Antibody Fv variants against a DUF3572 family protein

The target was a DUF3572 family protein from Pseudomonadota: MPRLRPDRITPDDAETIALQALGFLADDPQRVSRFLSLTGTDPGQLRAEAKNRDFQVATLDYMLSDESLLLAFCQEAGIDPIAIGPAHALLSGQS

The starting Fv, with its heavy and light chains each numbered sequentially, was: VH: QVQLVQSGAEVKKPGASVKVSCKASGYIHTIDNINWMRQAPGQGLEWMGWILPNSGVTKYADKFQGRVTFTLDTSISTAYMELSRLRSDDTAVYYCARLRQKTFALDYWGQGTLVTVSS VL: DVVMTQSPLSLPVTLGQPASISCRSSQSLEDIVGDNLLHWYLQKPGQSPQLLIYKASNRFSGVPDRFSGSGSGTDFTLKISRVEAEDVGVYYCMQSLGSPITFGQGTKLEIK

The two are predicted to dock like this:
């Protein structure tokens, strides 16, 4: 019987989600400025840092800390919010 | 392999509603979403919005806000698009397609459903 | 909304000859990691669209290597090195960087 089935988020999925979250922040100057300030990141280094796993974790941490930001991101990106926690856990080394 | 199979063609009068189904066979990944597009005869493609296949959360293109509703029946792996207060310029082929988040592309499309609105 | 403009809109081609289709966007399609979220589709007569190229230059599974995509930012090109009869149809570019998703007007490729 065909049906939609939840599946585990893979590490590649988690990276994709983190990069999408970063892109979402980068599309709004005020959002990205606040995030970069909080993480101590030079704006000129943003693209280089995007592939850095610790930076990806920080990006998802930031999303998870602000429910309205998280929901805005998920709405824009077309991602189910239930995937964000598992993605964060995978990137941070927790399962 | 994902396959999207849509319901059959419909003929409607102005002012009516239409509900098109899109049944998925195979696996749709948690982070992917189902998008709806339409194509008027001889015209290009127009995005109508998406629905998340697990939670049923929706986003609608501004043009269709208030007239379109996307729903899910997860027990039969089926997404629905309902368009109300039909006008003759709603005559189109309606498509569902999967957006794959890894590629950001609409990689698998349903076969299309022709909806004809005529008086 | 991101406007996608294709040229030419009609493209008659002799079998075995190359073809080239241009797509321009009103805004850059480059994401945070440098990927261009521009995709190419072929809609054969009477069929639904099928994905050819994703992220500007990546061929989708099963797409012949005579199809190639290039470009970045706002200017993108689809090339067919040797047109075959099965390549007839309407080609669309699509962007998925911004919401709403938007398509070009289409390029009708015909064998002359």
């Amino acid at each position: 019987m065909p049906r939609l089935r939840p599946d585990r988020i893979t590490p590649d999925d988690a990276e994709t989600i983190a990069l999408q979250a970063l892109g979402f922040l980068a599309d709004d100057p005020q959002r990205v400025s606040r995030f970069l300030s909080l993480t101590g990141t030079d704006p000129g280094q943003l693209r280089a840092e995007a592939k850095n796993r610790d930076f990806q974790v920080a990006t998802l941490d930031y999303m998870l800390s602000d429910e309205s930001l998280l929901l805005a991101f998920c709405q824009e990106a077309g991602i189910d919010p239930i995937a964000i926690g598992p993605a964060h856990a995978l990137l941070s080394g927790q399962s | 392999q994902v396959q999207l199979v849509q319901s059959g063609a419909e003929v409607k009068k102005p002012g009516a509603s239409v509900k098109v189904s899109c049944k998925a066979s195979g696996y749709i990944h948690t982070i992917d979403n189902i998008n709806w597009m339409r194509q008027a005869p001889g015209q290009g493609l127009e995005w109508m919005g998406w629905i998340l296949p697990n939670s049923g959360v929706t986003k609608y293109a501004d043009k269709f806000q208030g007239r379109v509703t996307f729903t899910l029946d997860t027990s039969i792996s089926t997404a629905y698009m309902e368009l109300s207060r039909l006008r003759s310029d709603d005559t189109a082929v309606y498509y569902c397609a999967r957006l794959r988040q890894k590629t950001f592309a609409l990689d698998y499309w349903g076969q299309g459903t022709l909806v004809t609105v005529s008086s | 909304d991101v406007v996608m403009t294709q040229s030419p809109l009609s493209l008659p081609v002799t079998l075995g000859q190359p073809a080239s289709i241009s797509c321009r966007s009103s805004q850059s399609l480059e994401d945070i990691v440098g990927d261009n979220l521009l995709h190419w589709y072929l809609q054969k007569p009477g069929q639904s669209p099928q994905l050819l190229i994703y992220k500007a230059s990546n061929r989708f599974s099963g797409v012949p290597d005579r199809f190639s995509g290039s470009g970045s930012g706002t200017d993108f090109t689809l090339k067919i090195s040797r047109v075959e009869a099965e390549d007839v149809g309407v080609y669309y570019c699509m962007q998925s960087l911004g919401s709403p998703i938007t398509f070009g007007q289409g390029t009708k490729l015909e064998i002359k």

All structures and binding outcomes here are predictions from modeled complexes, not measurements.

1. Heavy I28H replaced a CDR-H1 isoleucine that rested against target L4. The variant showed poorer predicted binding than the starting design, which remained the baseline. The histidine could not be placed reliably, but a polar ring probably suited the leucine less well than an aliphatic side chain did.

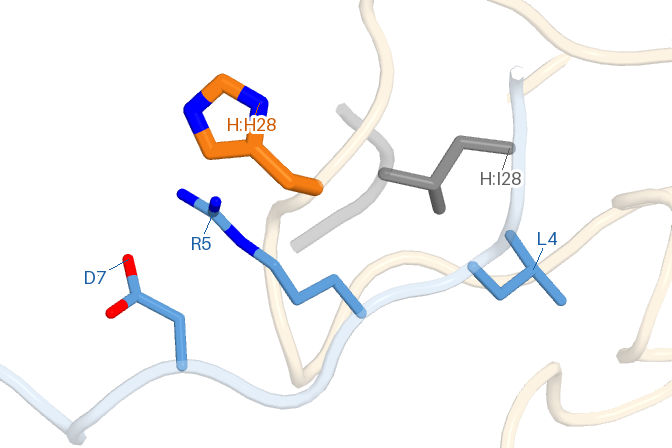
Heavy I28H is overlaid on the baseline pose near target L4, R5 and D7, with the old side chain gray, the new one orange and target residues blue. In every panel, a dashed line is a polar contact in that particular model; the text follows the consensus of the predictions, so the two can differ.

2. Heavy T30N + light D31A changed a threonine hydrogen-bonded to the backbone of target D7 and an aspartate that grazed target R47. The pair was predicted to reduce affinity. No dependable pose emerged to show which swap was responsible.

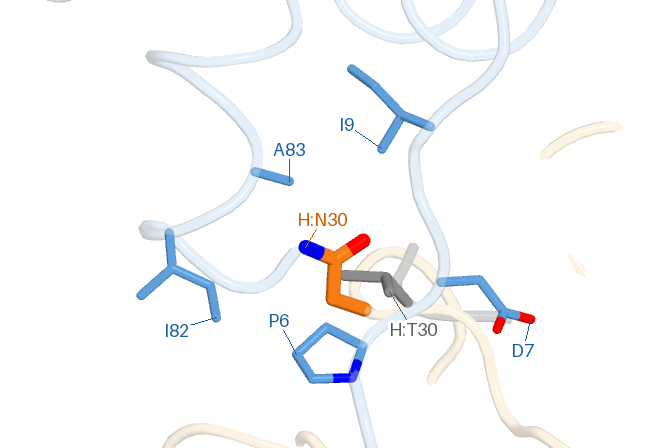
Heavy T30N is shown with target P6, D7, I9, I82 and A83.

3. Heavy V57G removed a CDR-H2 side chain that only brushed target Q75. This form was predicted to grip the target more tightly and became the baseline. The glycine made no lasting target contact, so the contacts did not explain the gain, although added backbone freedom may have helped the loop settle.

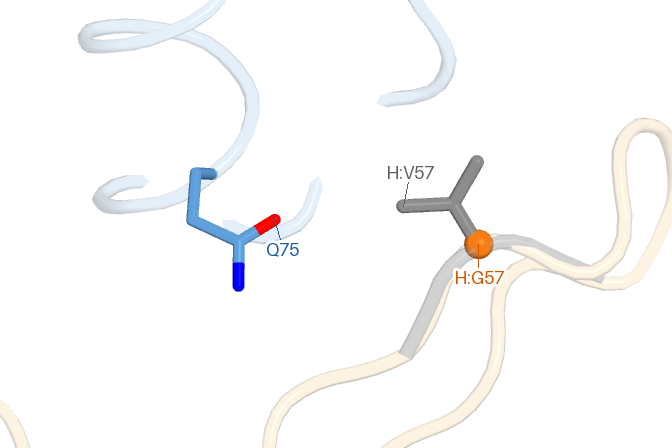
Heavy V57G is shown with target Q75.

4. Heavy G26Y + heavy T58S altered a CDR-H1 glycine at the fringe of target P2 and R3, and a CDR-H2 threonine whose backbone hydrogen-bonded to target Q75. In the predictions, the variant looked like a large step backward. Its pose was uncertain, and neither swap could be singled out.

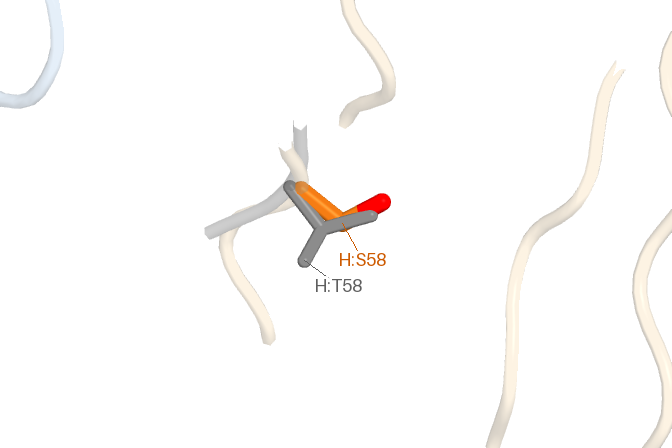
Heavy T58S is shown, with no target residue near enough to draw.

5. Heavy R100Y + heavy A105K changed two CDR-H3 residues: the arginine just reached target D13, and the alanine had no consistent target partner. The variant showed better predicted binding, and both swaps entered the baseline. Neither new side chain held a steady target contact, leaving the cause and each swap's share unresolved.

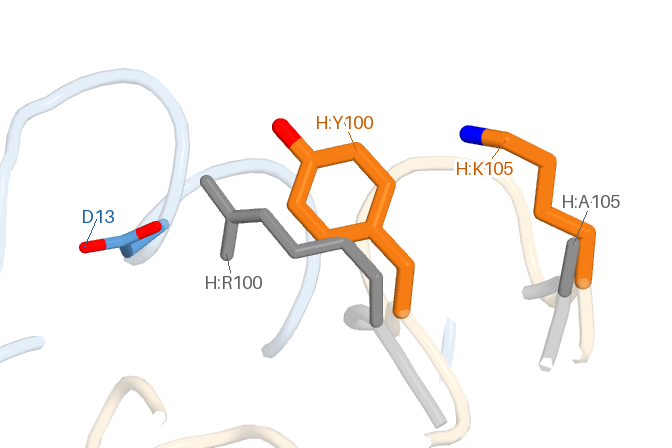
Heavy R100Y + heavy A105K is shown with target D13.

6. Heavy L52V + light G34R replaced a CDR-H2 leucine lying across target G78, I79 and D80, and a CDR-L1 glycine that skimmed target R47. This was computed to be an affinity-reducing change. The valine no longer reached D80, whose hydrogen bond with the heavy S55 side chain gave way to one with heavy N54. The new arginine sat near R47, which lost its salt bridge to light E30. Reduced packing and charge repulsion were both plausible causes.

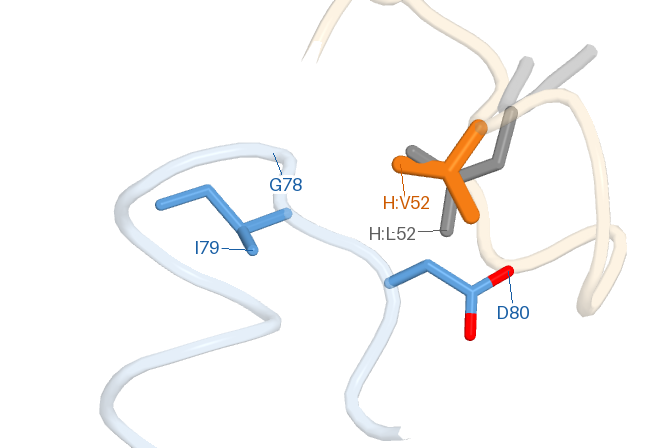
Heavy L52V is shown with target G78, I79 and D80.

7. Heavy I31L + heavy N54G changed an isoleucine nestled against target D13 and I17 and an asparagine touching target P6. This form was expected to grip less tightly. The leucine kept both partners and added target I9, while the glycine traded the P6 contact for a backbone hydrogen bond to target D80. These contacts offered no clear explanation for the decline.

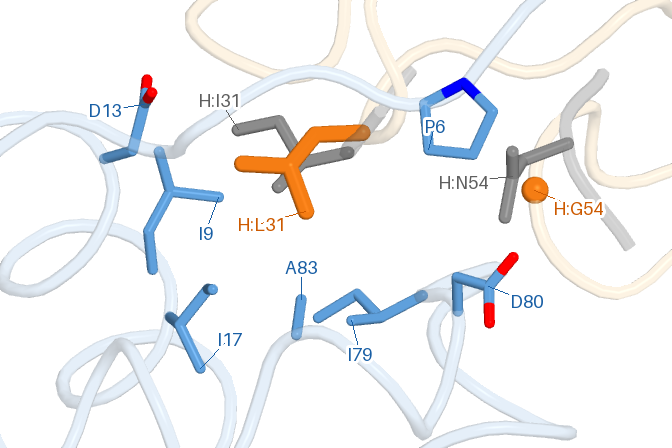
Heavy I31L + heavy N54G is shown with target P6, I9, D13, I17 and D80.

8. Heavy F104R replaced a CDR-H3 phenylalanine that leaned on target Q20. The variant looked like a large improvement in predicted binding and became the baseline. The arginine hydrogen-bonded to the backbone of target A77. Heavy Q101 gained a backbone hydrogen bond to target Q20 and contact with target I79, and heavy I31 reached target T16. Exchanging a rigid ring for a flexible polar chain may have let the loop seat more closely.

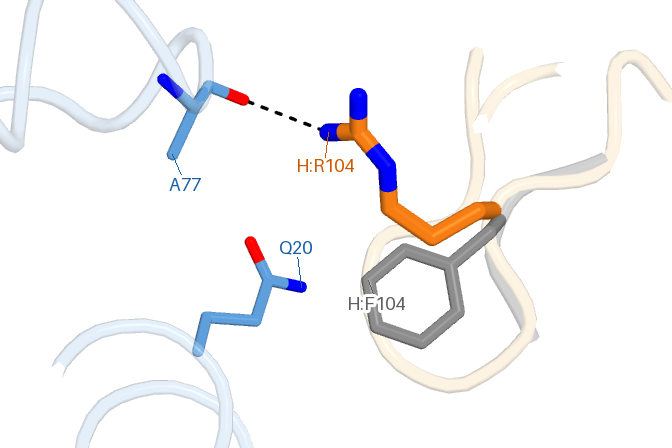
Heavy F104R is shown with target Q20 and A77.

9. Light V33N + light S99N changed a CDR-L1 valine set against target L19 and K51, and a CDR-L3 serine whose backbone hydrogen-bonded to target E76. The variant showed far poorer predicted binding and gave no reliable pose. Putting a polar amide beside L19 may have been costly, but that swap was not tested alone.

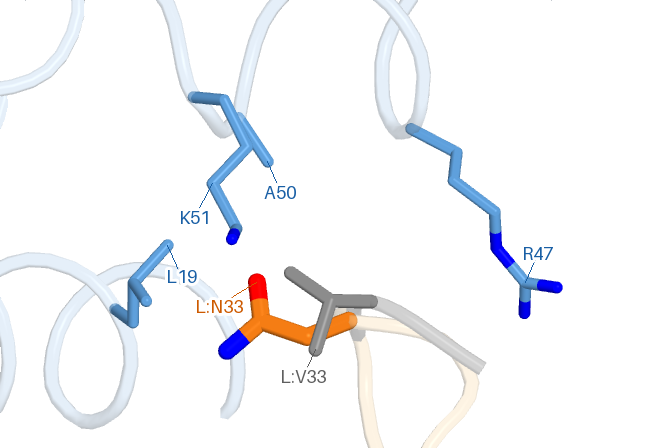
Light V33N is overlaid on the baseline pose near target L19, R47, A50 and K51.

10. Light I32L reshaped a CDR-L1 residue that touched target L19, L22 and L46 and made a backbone hydrogen bond to target R47. The change was modeled as affinity-neutral and was not kept. The leucine exchanged L19 for target A50 and retained the other contacts, suggesting that this hydrophobic patch accepted either branching pattern.

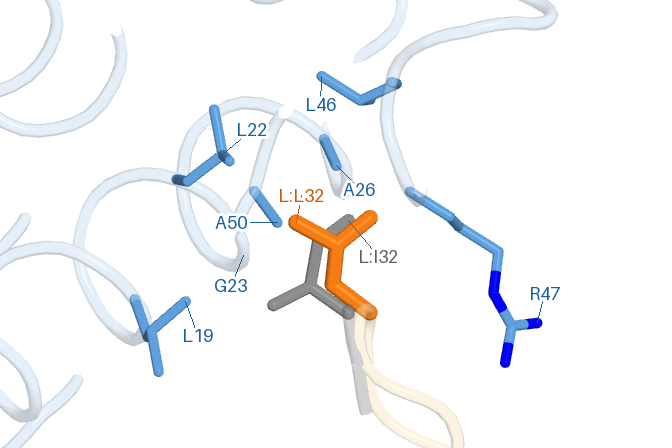
Light I32L is shown with target L19, L22, L46, R47 and A50.

11. Heavy L52N put an amide in place of the leucine covering target G78, I79 and D80. This form was predicted to hold the target less tightly. The asparagine hydrogen-bonded to the G78 backbone, but heavy S55 lost its hydrogen bonds to D80, and heavy N54 parted from target I82. Together with variant 6, this suggested that leucine's nonpolar reach helped position CDR-H2.

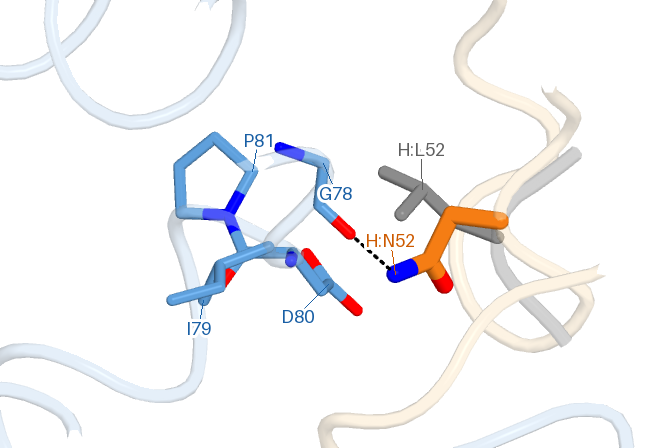
Heavy L52N is shown with target G78, I79, D80 and P81.

12. Heavy I28V + heavy R104Y changed the isoleucine on target L4 and the arginine bonded to the backbone of target A77. As modeled, the variant looked like a major setback. The valine only grazed target P2 and L4. The tyrosine lay against target Q20 and hydrogen-bonded to it, while heavy Q101 lost its backbone bond to that residue. Thinner packing, the return of an aromatic ring, or both could have been responsible.

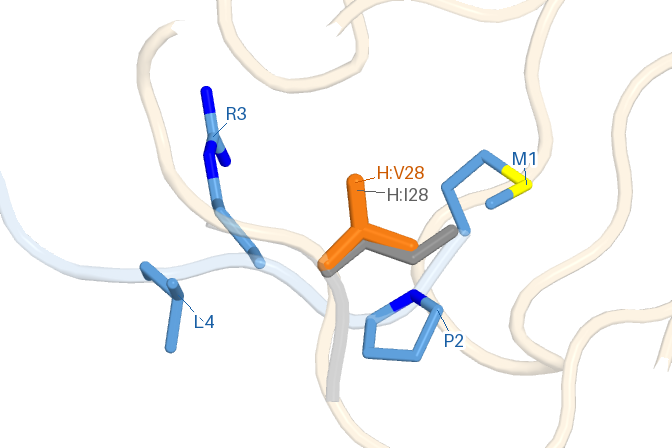
Heavy I28V is shown with target M1, P2, R3 and L4.

13. Heavy G26K + heavy R104Q replaced a glycine in marginal contact with target R3 and the same arginine bonded to target A77. The variant showed essentially unchanged predicted binding, and the baseline stood. The lysine found no steady target partner, and the glutamine merely brushed target Q20. Unless the swaps offset each other, the gain in variant 8 probably owed more to losing the ring than to arginine's hydrogen bond.

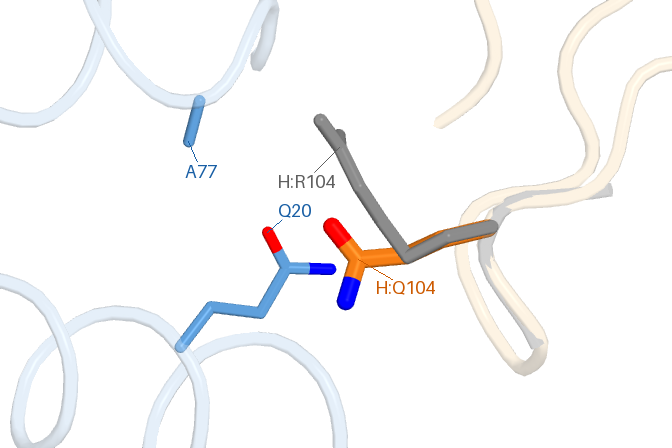
Heavy R104Q is shown with target Q20 and A77.

14. Light E30D + light D31N altered a glutamate salt-bridged to target R47 and an aspartate that scarcely reached it. The pair was predicted to be affinity-neutral and was set aside. Light D30 preserved the salt bridge, while light N31 had no stable target contact. The shorter acid apparently sufficed to pair with R47.

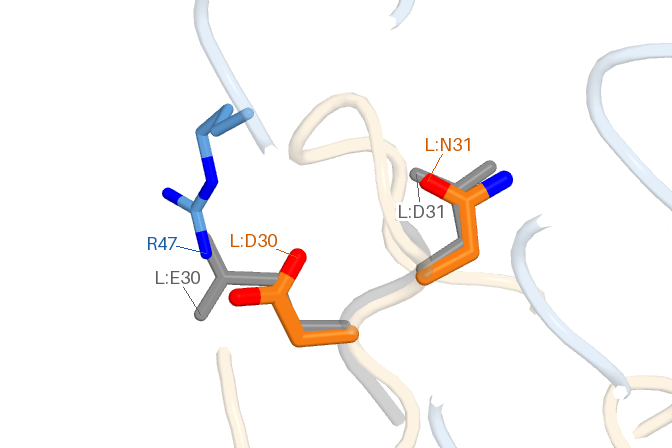
Light E30D + light D31N is shown with target R47.

15. Heavy Y27M + light G34T changed a tyrosine hydrogen-bonded to the backbone of target D7 and the glycine skimming target R47. This form was expected to grip about as tightly, leaving the baseline in place. The methionine made only glancing contact with target R3, as did the threonine with R47, while light D31 gained a backbone hydrogen bond to R47. The tyrosine's bond seemed either dispensable or compensated.

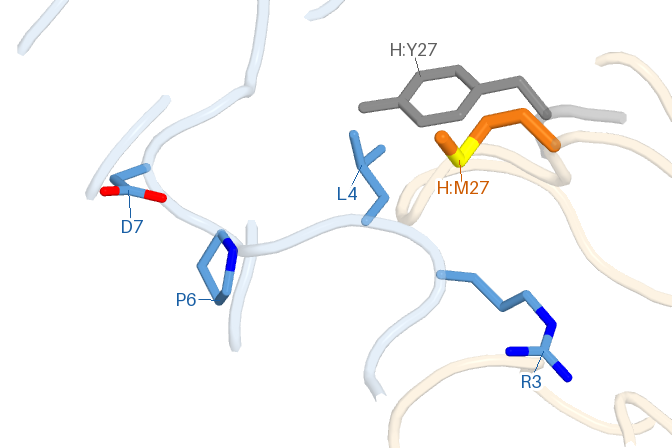
Heavy Y27M is shown with target R3, L4, P6 and D7.

The best design overall was variant 8, carrying heavy V57G + R100Y + F104R + A105K. It had a confidently modeled interface and was predicted to bind far better than the start.

Its sequence was: VH: QVQLVQSGAEVKKPGASVKVSCKASGYIHTIDNINWMRQAPGQGLEWMGWILPNSGGTKYADKFQGRVTFTLDTSISTAYMELSRLRSDDTAVYYCARLYQKTRKLDYWGQGTLVTVSS VL: DVVMTQSPLSLPVTLGQPASISCRSSQSLEDIVGDNLLHWYLQKPGQSPQLLIYKASNRFSGVPDRFSGSGSGTDFTLKISRVEAEDVGVYYCMQSLGSPITFGQGTKLEIK

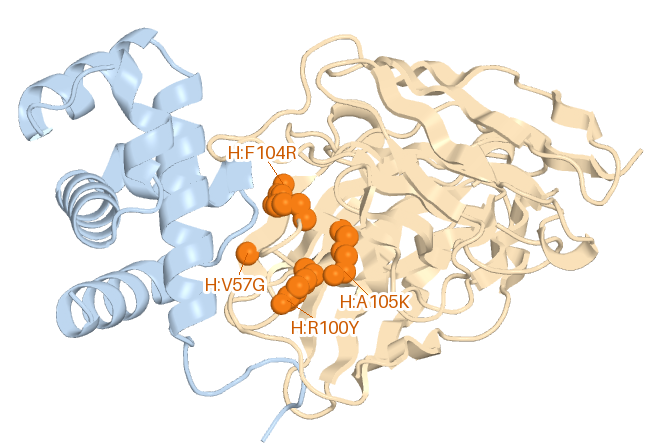
The final complex is shown with the target pale blue, the binder pale orange and the side chains that differ from the start as orange spheres.

Against this target, the predictions favored aliphatic side chains at the main packing sites: isoleucine at heavy 28 on target L4, leucine at heavy 52 across target G78 to D80, and isoleucine or leucine at light 32 by target L22 and L46. Paired swaps gave less direct support for heavy I31 on target D13, T16 and I17, and for light V33 on target L19.

Among polar contacts, they favored an acid at light 30 facing target R47 and intact hydrogen bonds from heavy S55 to target D80 and from heavy Q101 to target Q20. Heavy 104 appeared to suit a flexible polar residue, arginine or possibly glutamine. Salt bridges from heavy K59 and K102 to target E76 and D12, respectively, were present but untested. Glycine at heavy 57 and the heavy Y100 and K105 pair were preferred despite lacking steady target contacts.

The predictions disfavored shorter or polar replacements at heavy 28 and 52, an aromatic ring at heavy 104 and, more tentatively, a positive charge at light 34 beside target R47.